The target is a cytotoxic translational repressor from a toxin-antitoxin stability system in Alphaproteobacteria. Its site spans two helices, a short stretch of strand and nearby loops, mixing hydrophobic and acidic side chains. The binder is a 116-residue nanobody, and numbering is sequential along each chain.

Target: MHTVIETPAYLASAKDENVTEEERNEIVSFLASNPDAGDIMAGTGGARKLRFGGRGKGKSGGYRIITFYADEDIPVFLLDIYRKDTQANLSKAERNELRKILTALPQAWRESVSKQVKKLRSRK

Starting nanobody: QVQLVESGGGLVQPRGSLRLSCAASGFVSLIRFVSWYRQAPGKEREMVSTINLIKGTINYSDSVKGRFTISRDNAKNTVYLHMNSLKPEDTAVYYCNAAVYPLSPWGQGTQVTVSS

Predicted structure:
């Protein structure tokens, strides 16, 4: 079971796509148990595209979820969500920019956790 | 890295208008959404308007619908908030926020004051 972080960009996209709270909970639960689900997006530094068919009623079809999972001590980050066929793939230039960000993310996360531990200890 | 700079705030009379700007620089191609938030003294920061830069979808909070319009100028990497029919209740620091993978940078804010 892994920690899953719904990033601000993911939450904005989910609201825009009218993803229900129930569907959001299903997605989080699935990725907490399957953190490496989906296919690696070449050139992005480890982002994955997951096809998720959390269909309720209607003709929503499936979702595409962009995730990042670097290591067992790093949460799964949910980066984006959109409905099938509603968004173009990232360009090579966009993938390269994302790679620069995602390559740095694991260390930034570990440093953030370390700072919080030091703050708690320095208070006695 | 994405940096955001807000401008266009100021003092305005009730029923007046202002146009705020949010200029973006850095890895601007990764920006998915730009949002305006505002924070009045002693209150929590609240969403005002959001634009999806990929799909063009726009949303407004109920408190500003029909009075505020969000728009973009891609050539300048700038998002605007045109505020009409301003009320004293609109007095706040207005912040621009961008949703960028995985970060969500904020600008420093611009003060809007509507005289009572």

All structures and binding outcomes here were computed rather than measured. Each candidate was built on and compared with the best design so far, the incumbent, and its edits were discarded unless noted.

## Candidate 1: K55Q

K55Q in CDR2 brought a large predicted loss. The binder's Lys55 had formed salt bridges with the target's Asp16 and Glu17, and with neutral glutamine no reliable binding mode emerged. This acidic patch probably needs a positive partner.

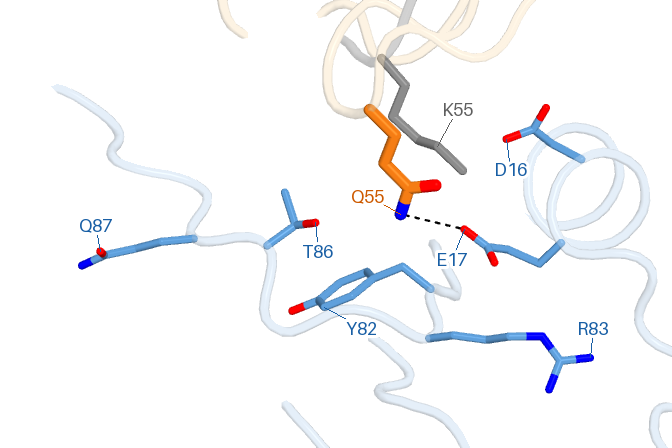
K55Q near the target's Asp16, Glu17 and Gln87, with the old side chain gray, the new one orange and target residues blue. Throughout, dashed lines are the polar contacts of just the one model drawn; the description keeps to bonds found in a majority of the models.

## Candidate 2: I54S

With I54S in CDR2, predicted affinity was essentially unchanged. Isoleucine had rested against the target's Gln87, which the smaller serine only grazed, so that packing appeared to contribute little.

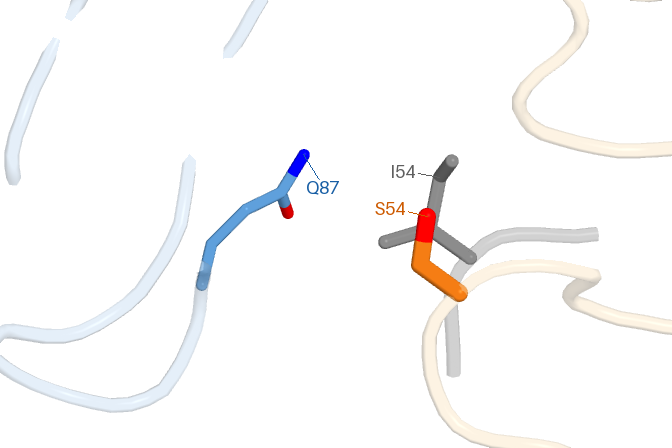
I54S beside the target's Gln87.

## Candidate 3: K55R

K55R improved the modelled interface and was carried forward. Arginine kept the salt bridge to the target's Glu17 but not the one to Asp16. Its broad, charged guanidinium group may fit better here, though the contacts alone do not explain the gain.

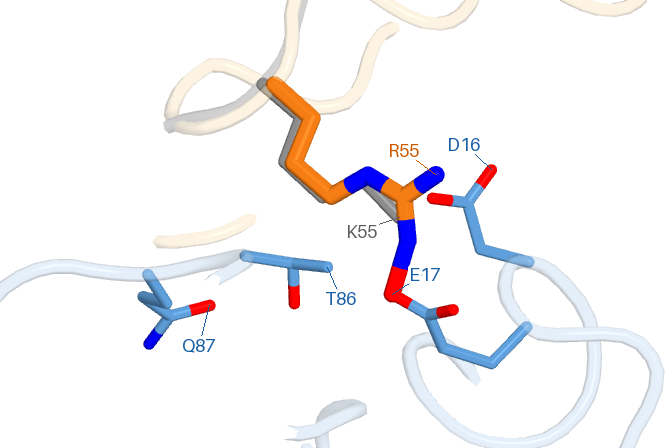
K55R with the target's Asp16, Glu17, Thr86 and Gln87.

## Candidate 4: F27Q

Predicted binding was weaker after F27Q in CDR1. The phenylalanine ring had lain against the target's Glu97 and Ile101, whereas glutamine hardly reached either. A polar amide is probably a poor cover for this helix surface.

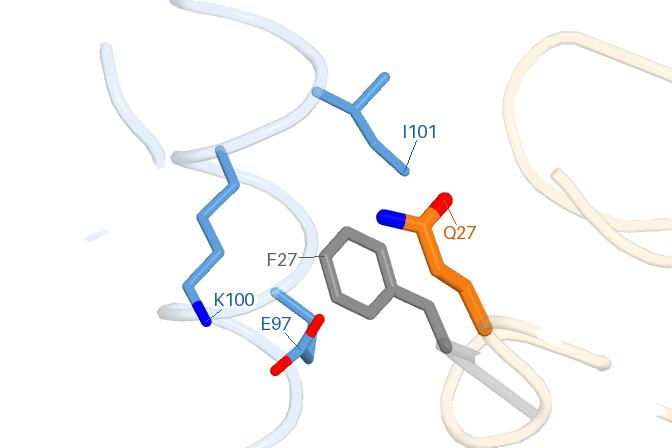
F27Q with the target's Glu97, Lys100 and Ile101.

## Candidate 5: F27R+Y101L+P102A

F27R+Y101L+P102A sharply decreased predicted affinity, and the nanobody could not be placed with confidence. The edits removed the ring of Phe27 from the target's Glu97 and Ile101, and, in CDR3, the proline from the target's Thr7. They also replaced Tyr101, which had contacted the target's Ala9, Leu79 and Leu98 and hydrogen-bonded to Asp80. No single edit could be blamed.

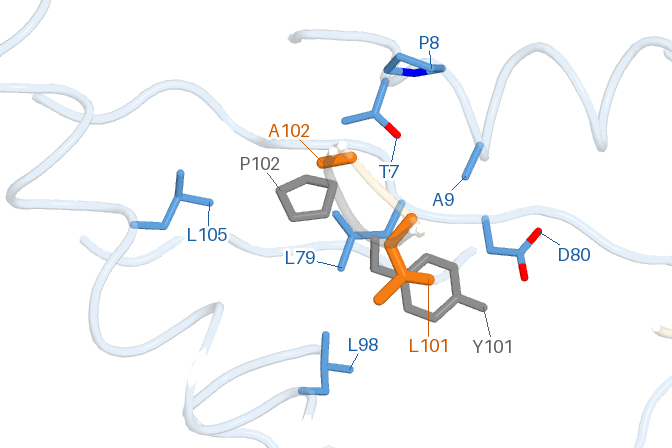
Y101L and P102A laid onto the incumbent's pose, near the target's Thr7, Leu79, Asp80 and Leu98.

## Candidate 6: A99L

The modelled interface deteriorated greatly with A99L in CDR3. Alanine had sat against the target's Ala9, and leucine reached Pro8 too. However, the binder's Ile54, Tyr101 and Ser104 lost their packing with the target's Gln87, Ala9 and Pro8, respectively. The added bulk seemed to wedge a close fit apart.

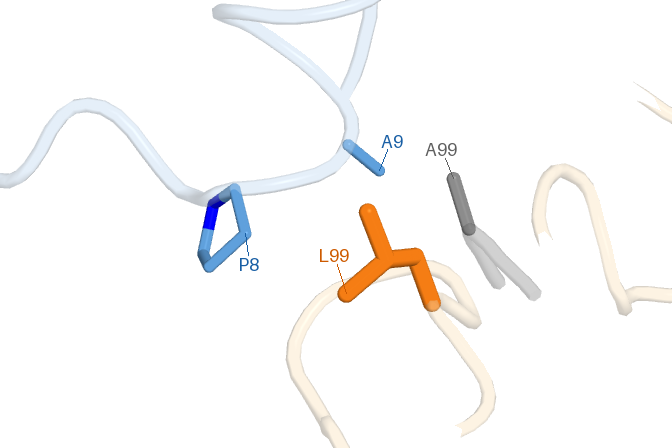
A99L against the target's Pro8 and Ala9.

## Candidate 7: L30R

L30R in CDR1 produced a large predicted loss. Leucine had nestled among the target's Glu94, Glu97, Leu98 and Ile101, but the arginine variant had no dependable placement. Despite the nearby glutamates, this spot appears to need a hydrophobic side chain.

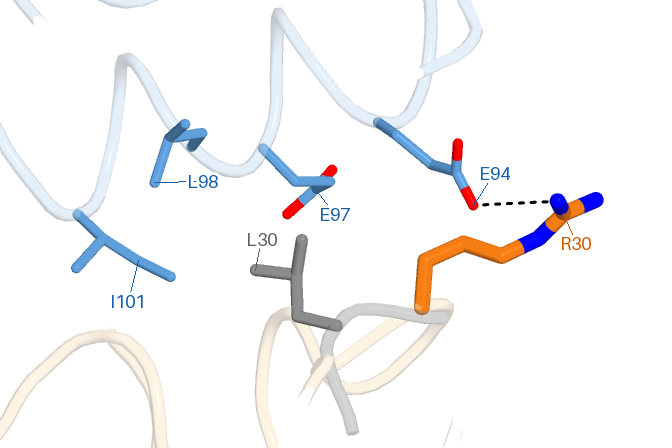
L30R among the target's Glu94, Glu97, Leu98 and Ile101.

## Candidate 8: F33K

With F33K in CDR1, predicted binding was much weaker. The ring had covered the target's Ala12, Ser13 and Asp16, and with lysine the binding mode became uncertain. A possible charge pair with Asp16 apparently could not replace that flat packing surface.

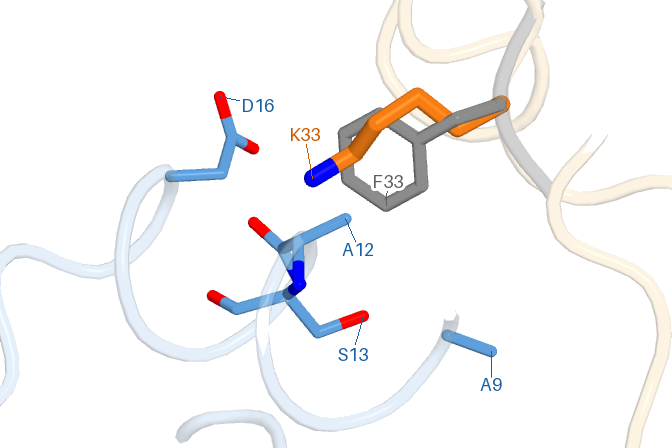
F33K laid onto the incumbent's pose, facing the target's Ala12, Ser13 and Asp16.

## Candidate 9: I54K+R55K+V100I

Predicted affinity decreased with I54K+R55K+V100I. The binder's position 54 traded packing against the target's Gln87 for a salt bridge with Glu94, and Lys55 again bridged to both Asp16 and Glu17. In CDR3, Ile100 only brushed the target's Ala9, as valine had. The binder's Arg32 gained a hydrogen bond to Gln87, while Tyr101 lost its packing with Ala9. Reversing K55R may account for some of the loss, which extra salt bridges did not prevent.

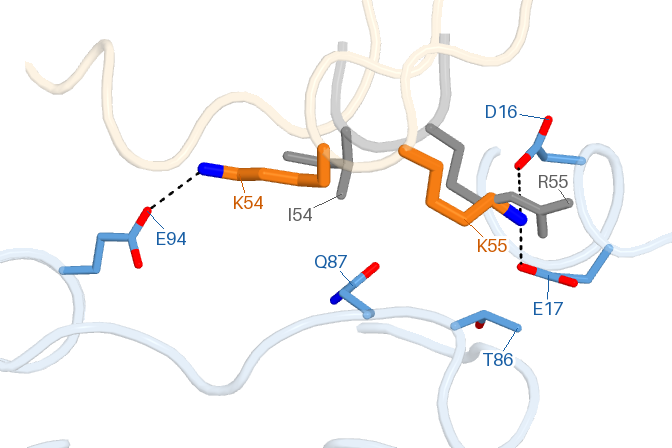
R55K and I54K with the target's Asp16, Glu17, Gln87 and Glu94.

## Candidate 10: I58T

I58T in CDR2 gave a predicted loss. Neither side chain touched the target consistently. The binder's Thr57 gained a hydrogen bond to the target's Asp16, and its Pro102 gained contact with Leu105, so the contacts do not explain the result.

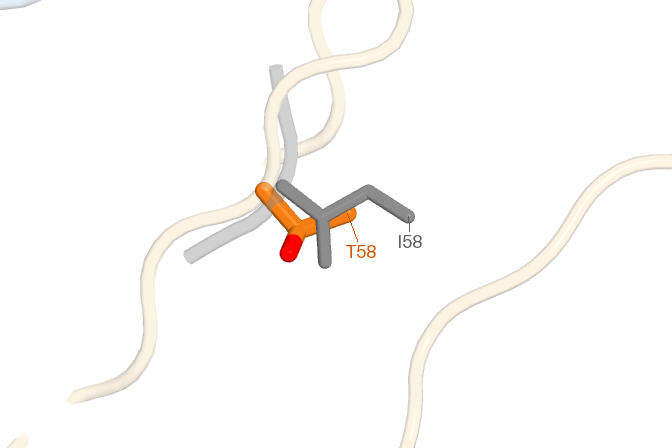
I58T, with no target residue close enough to be drawn.

## Candidate 11: F27M+I54L+T57I

F27M+I54L+T57I weakened predicted binding. Methionine kept the phenylalanine's contacts with the target's Glu97 and Ile101, Leu54 met the target's Ala88 instead of Gln87, and Ile57 in CDR2 still lay against Asp16. The binder's Ser29 also gained packing with Glu94. Losing a rigid ring or a hydroxyl beside an aspartate could have been costly, but the effects could not be separated.

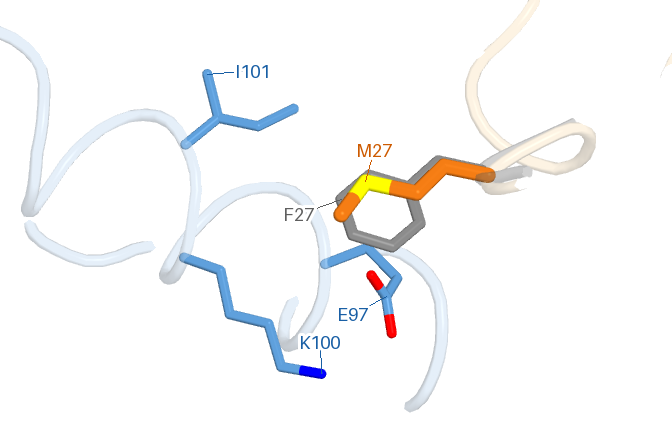
F27M with the target's Glu97, Lys100 and Ile101.

## Candidate 12: S104G

A large predicted loss followed S104G in CDR3. Serine had leaned on the target's Pro8, and the glycine variant found no convincing binding mode. Removing the side chain may have both cost that contact and loosened the loop.

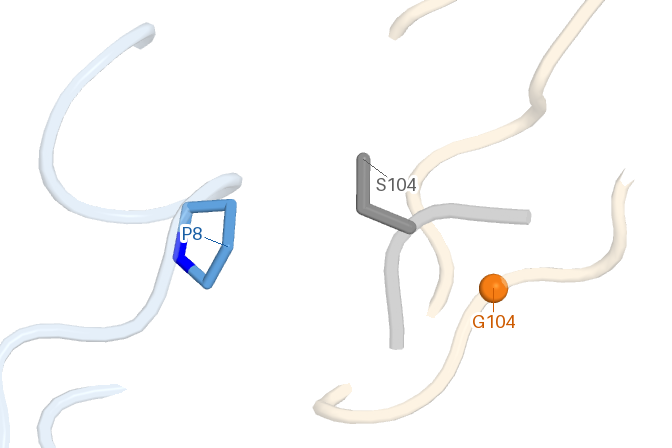
S104G beside the target's Pro8.

## Candidate 13: S29N

S29N in CDR1 greatly increased predicted affinity, and this candidate became the incumbent. Serine had only skimmed the target's Glu94. Asparagine lay against Glu94 and Glu97 and hydrogen-bonded to Glu97 through both side chain and backbone. The binder's neighboring Leu30 added a backbone hydrogen bond to the same glutamate, suggesting that the longer amide helped anchor the loop to the helix.

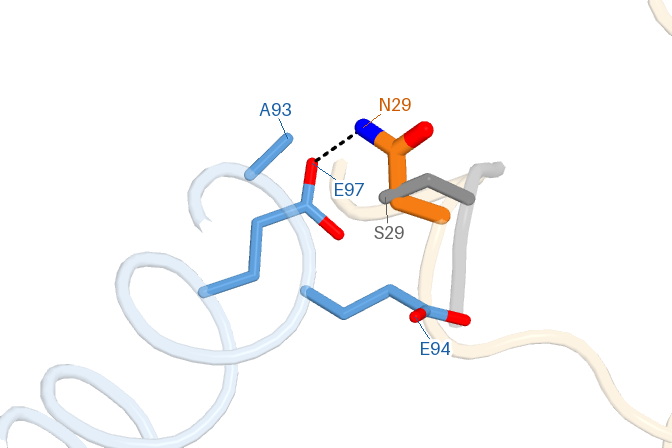
S29N with the target's Ala93, Glu94 and Glu97.

## Candidate 14: L30I+L53M+P102F

Predicted binding was stronger with L30I+L53M+P102F, and all three edits were kept. Ile30 preserved the leucine's contacts, and position 53 in CDR2 still had no steady contact with the target. Where proline had contacted the target's Leu105, Phe102 also reached Thr7, Ile101 and Leu102. This wider hydrophobic cover is a plausible source of the gain, though it was never tested alone.

Elsewhere, the binder's Arg32 and Ala99 gained packing with the target's Ala9 and Pro8, respectively, while Asn29 lost it with Glu94. The binder's Tyr101 gave up its Ala9 packing and Asp80 hydrogen bond but formed a backbone hydrogen bond to Thr7.

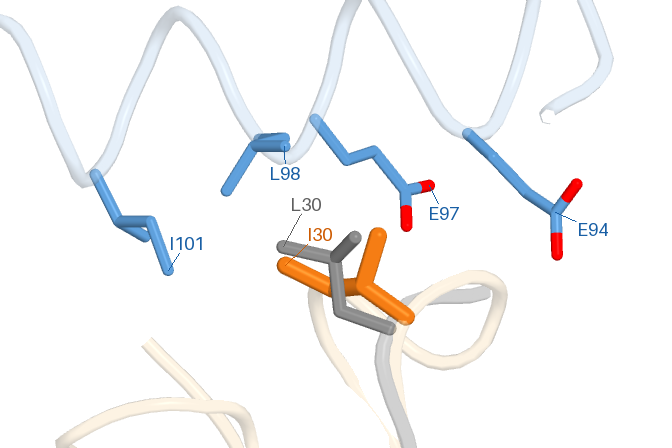
L30I among the target's Glu94, Glu97, Leu98 and Ile101.

## Candidate 15: L103G

L103G in CDR3 made the modelled interface deteriorate markedly. Leucine had pressed against the target's Ile101, whereas glycine just grazed Pro8. The binder's Ala99 came away from Pro8 and Ala9, and its Ile30 from Glu94. New contacts from the binder's Asn29 and Val100 did not compensate, suggesting that the leucine both covered the target and braced the loop.

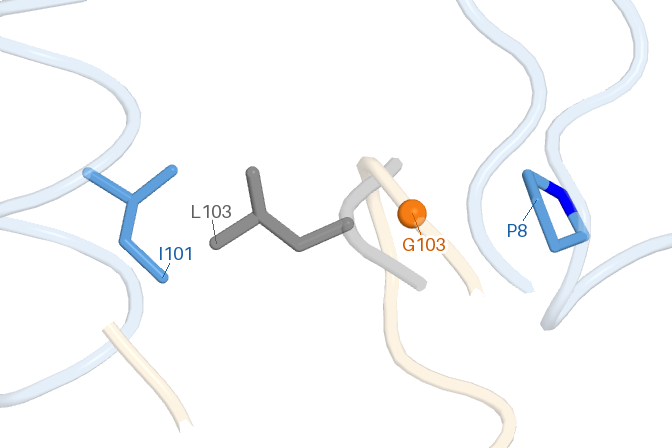
L103G near the target's Pro8 and Ile101.

## Candidate 16: G26T+V28L+Y101N

Predicted affinity decreased steeply with G26T+V28L+Y101N. In CDR1, position 26 stayed at the fringe of the target's Glu97, and position 28 lost its faint contact there. Tyr101 had packed against the target's Leu79, Leu98 and Ile101 and made backbone hydrogen bonds with Thr7 and Ala9, but asparagine made only glancing contacts.

The nanobody shifted: its Phe27 moved from the target's Lys100 and Ile101 to Ala93 and Glu94, and its Asn29 gained a hydrogen bond to Glu94 while losing the backbone bond to Glu97. Loss of the tyrosine is a likely cause, though the other edits may have contributed.

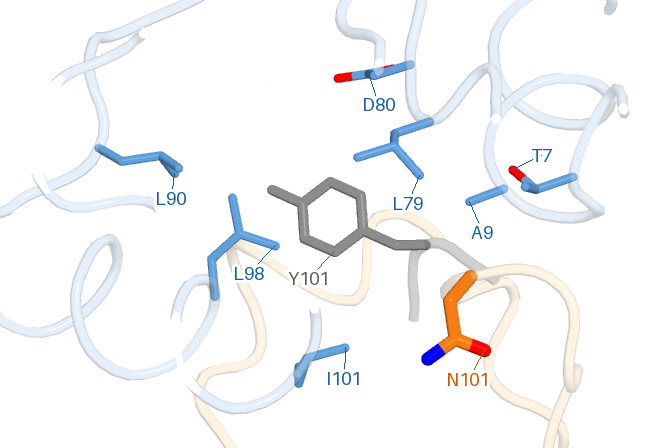
Y101N with the target's Thr7, Ala9, Leu79, Leu98 and Ile101.

## Candidate 17: Y101H

Y101H left predicted binding much weaker. Histidine kept the backbone bond to the target's Ala9 and the contact with Ile101, but lost Thr7, Leu79 and Leu98. The binder's Phe102 picked up the target's Phe77 and Leu79, while its Ile30 and Ala99 lost packing with Glu94 and Ala9, respectively. The smaller, more polar ring probably underfilled this hydrophobic recess.

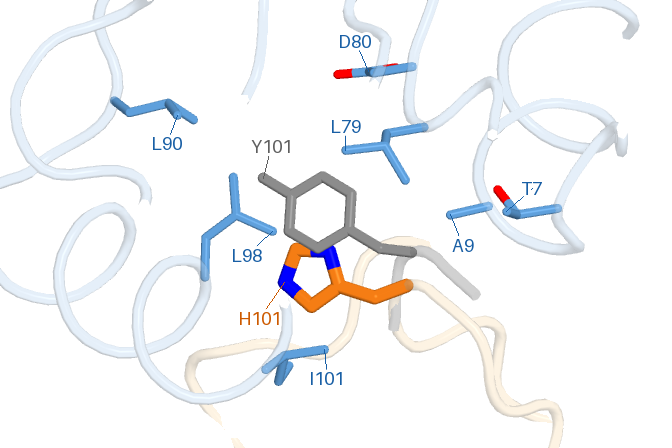
Y101H with the target's Thr7, Ala9, Leu79, Leu98 and Ile101.

## The final design and what the target favors

Candidate 14 was the best overall, carrying S29N+L30I+L53M+K55R+P102F. Its interface was modelled with confidence, and its predicted binding was far stronger than that of the starting nanobody.

Final nanobody: QVQLVESGGGLVQPRGSLRLSCAASGFVNIIRFVSWYRQAPGKEREMVSTINMIRGTINYSDSVKGRFTISRDNAKNTVYLHMNSLKPEDTAVYYCNAAVYFLSPWGQGTQVTVSS

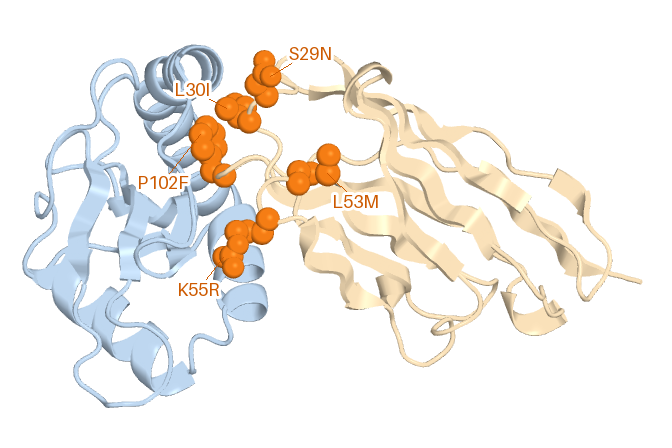
The final complex, with the target pale blue, the binder pale orange and side chains that differ from the start as orange spheres.

The predictions favor hydrophobic cover of the target's Leu79, Leu98, Ile101 and their neighbors. On the binder, that means aromatic rings at 27 and 101, branched aliphatic side chains at 30 and 103, and possibly phenylalanine at 102. The target's other helix favors a ring at binder position 33, with small side chains at 99 and 104 against Pro8 and Ala9.

The favored polar anchors are asparagine at binder position 29, hydrogen-bonding to the target's Glu97, and a positive charge at 55, preferably arginine, facing Glu17. Binder position 54 tolerated a much smaller side chain.

The predictions argue against neutralizing 55, adding bulk at 99, shrinking 101 or putting glycine at 103 or 104. They also disfavor replacing the hydrophobic residues at 30 and 33 with positive charges merely because acidic target residues lie nearby.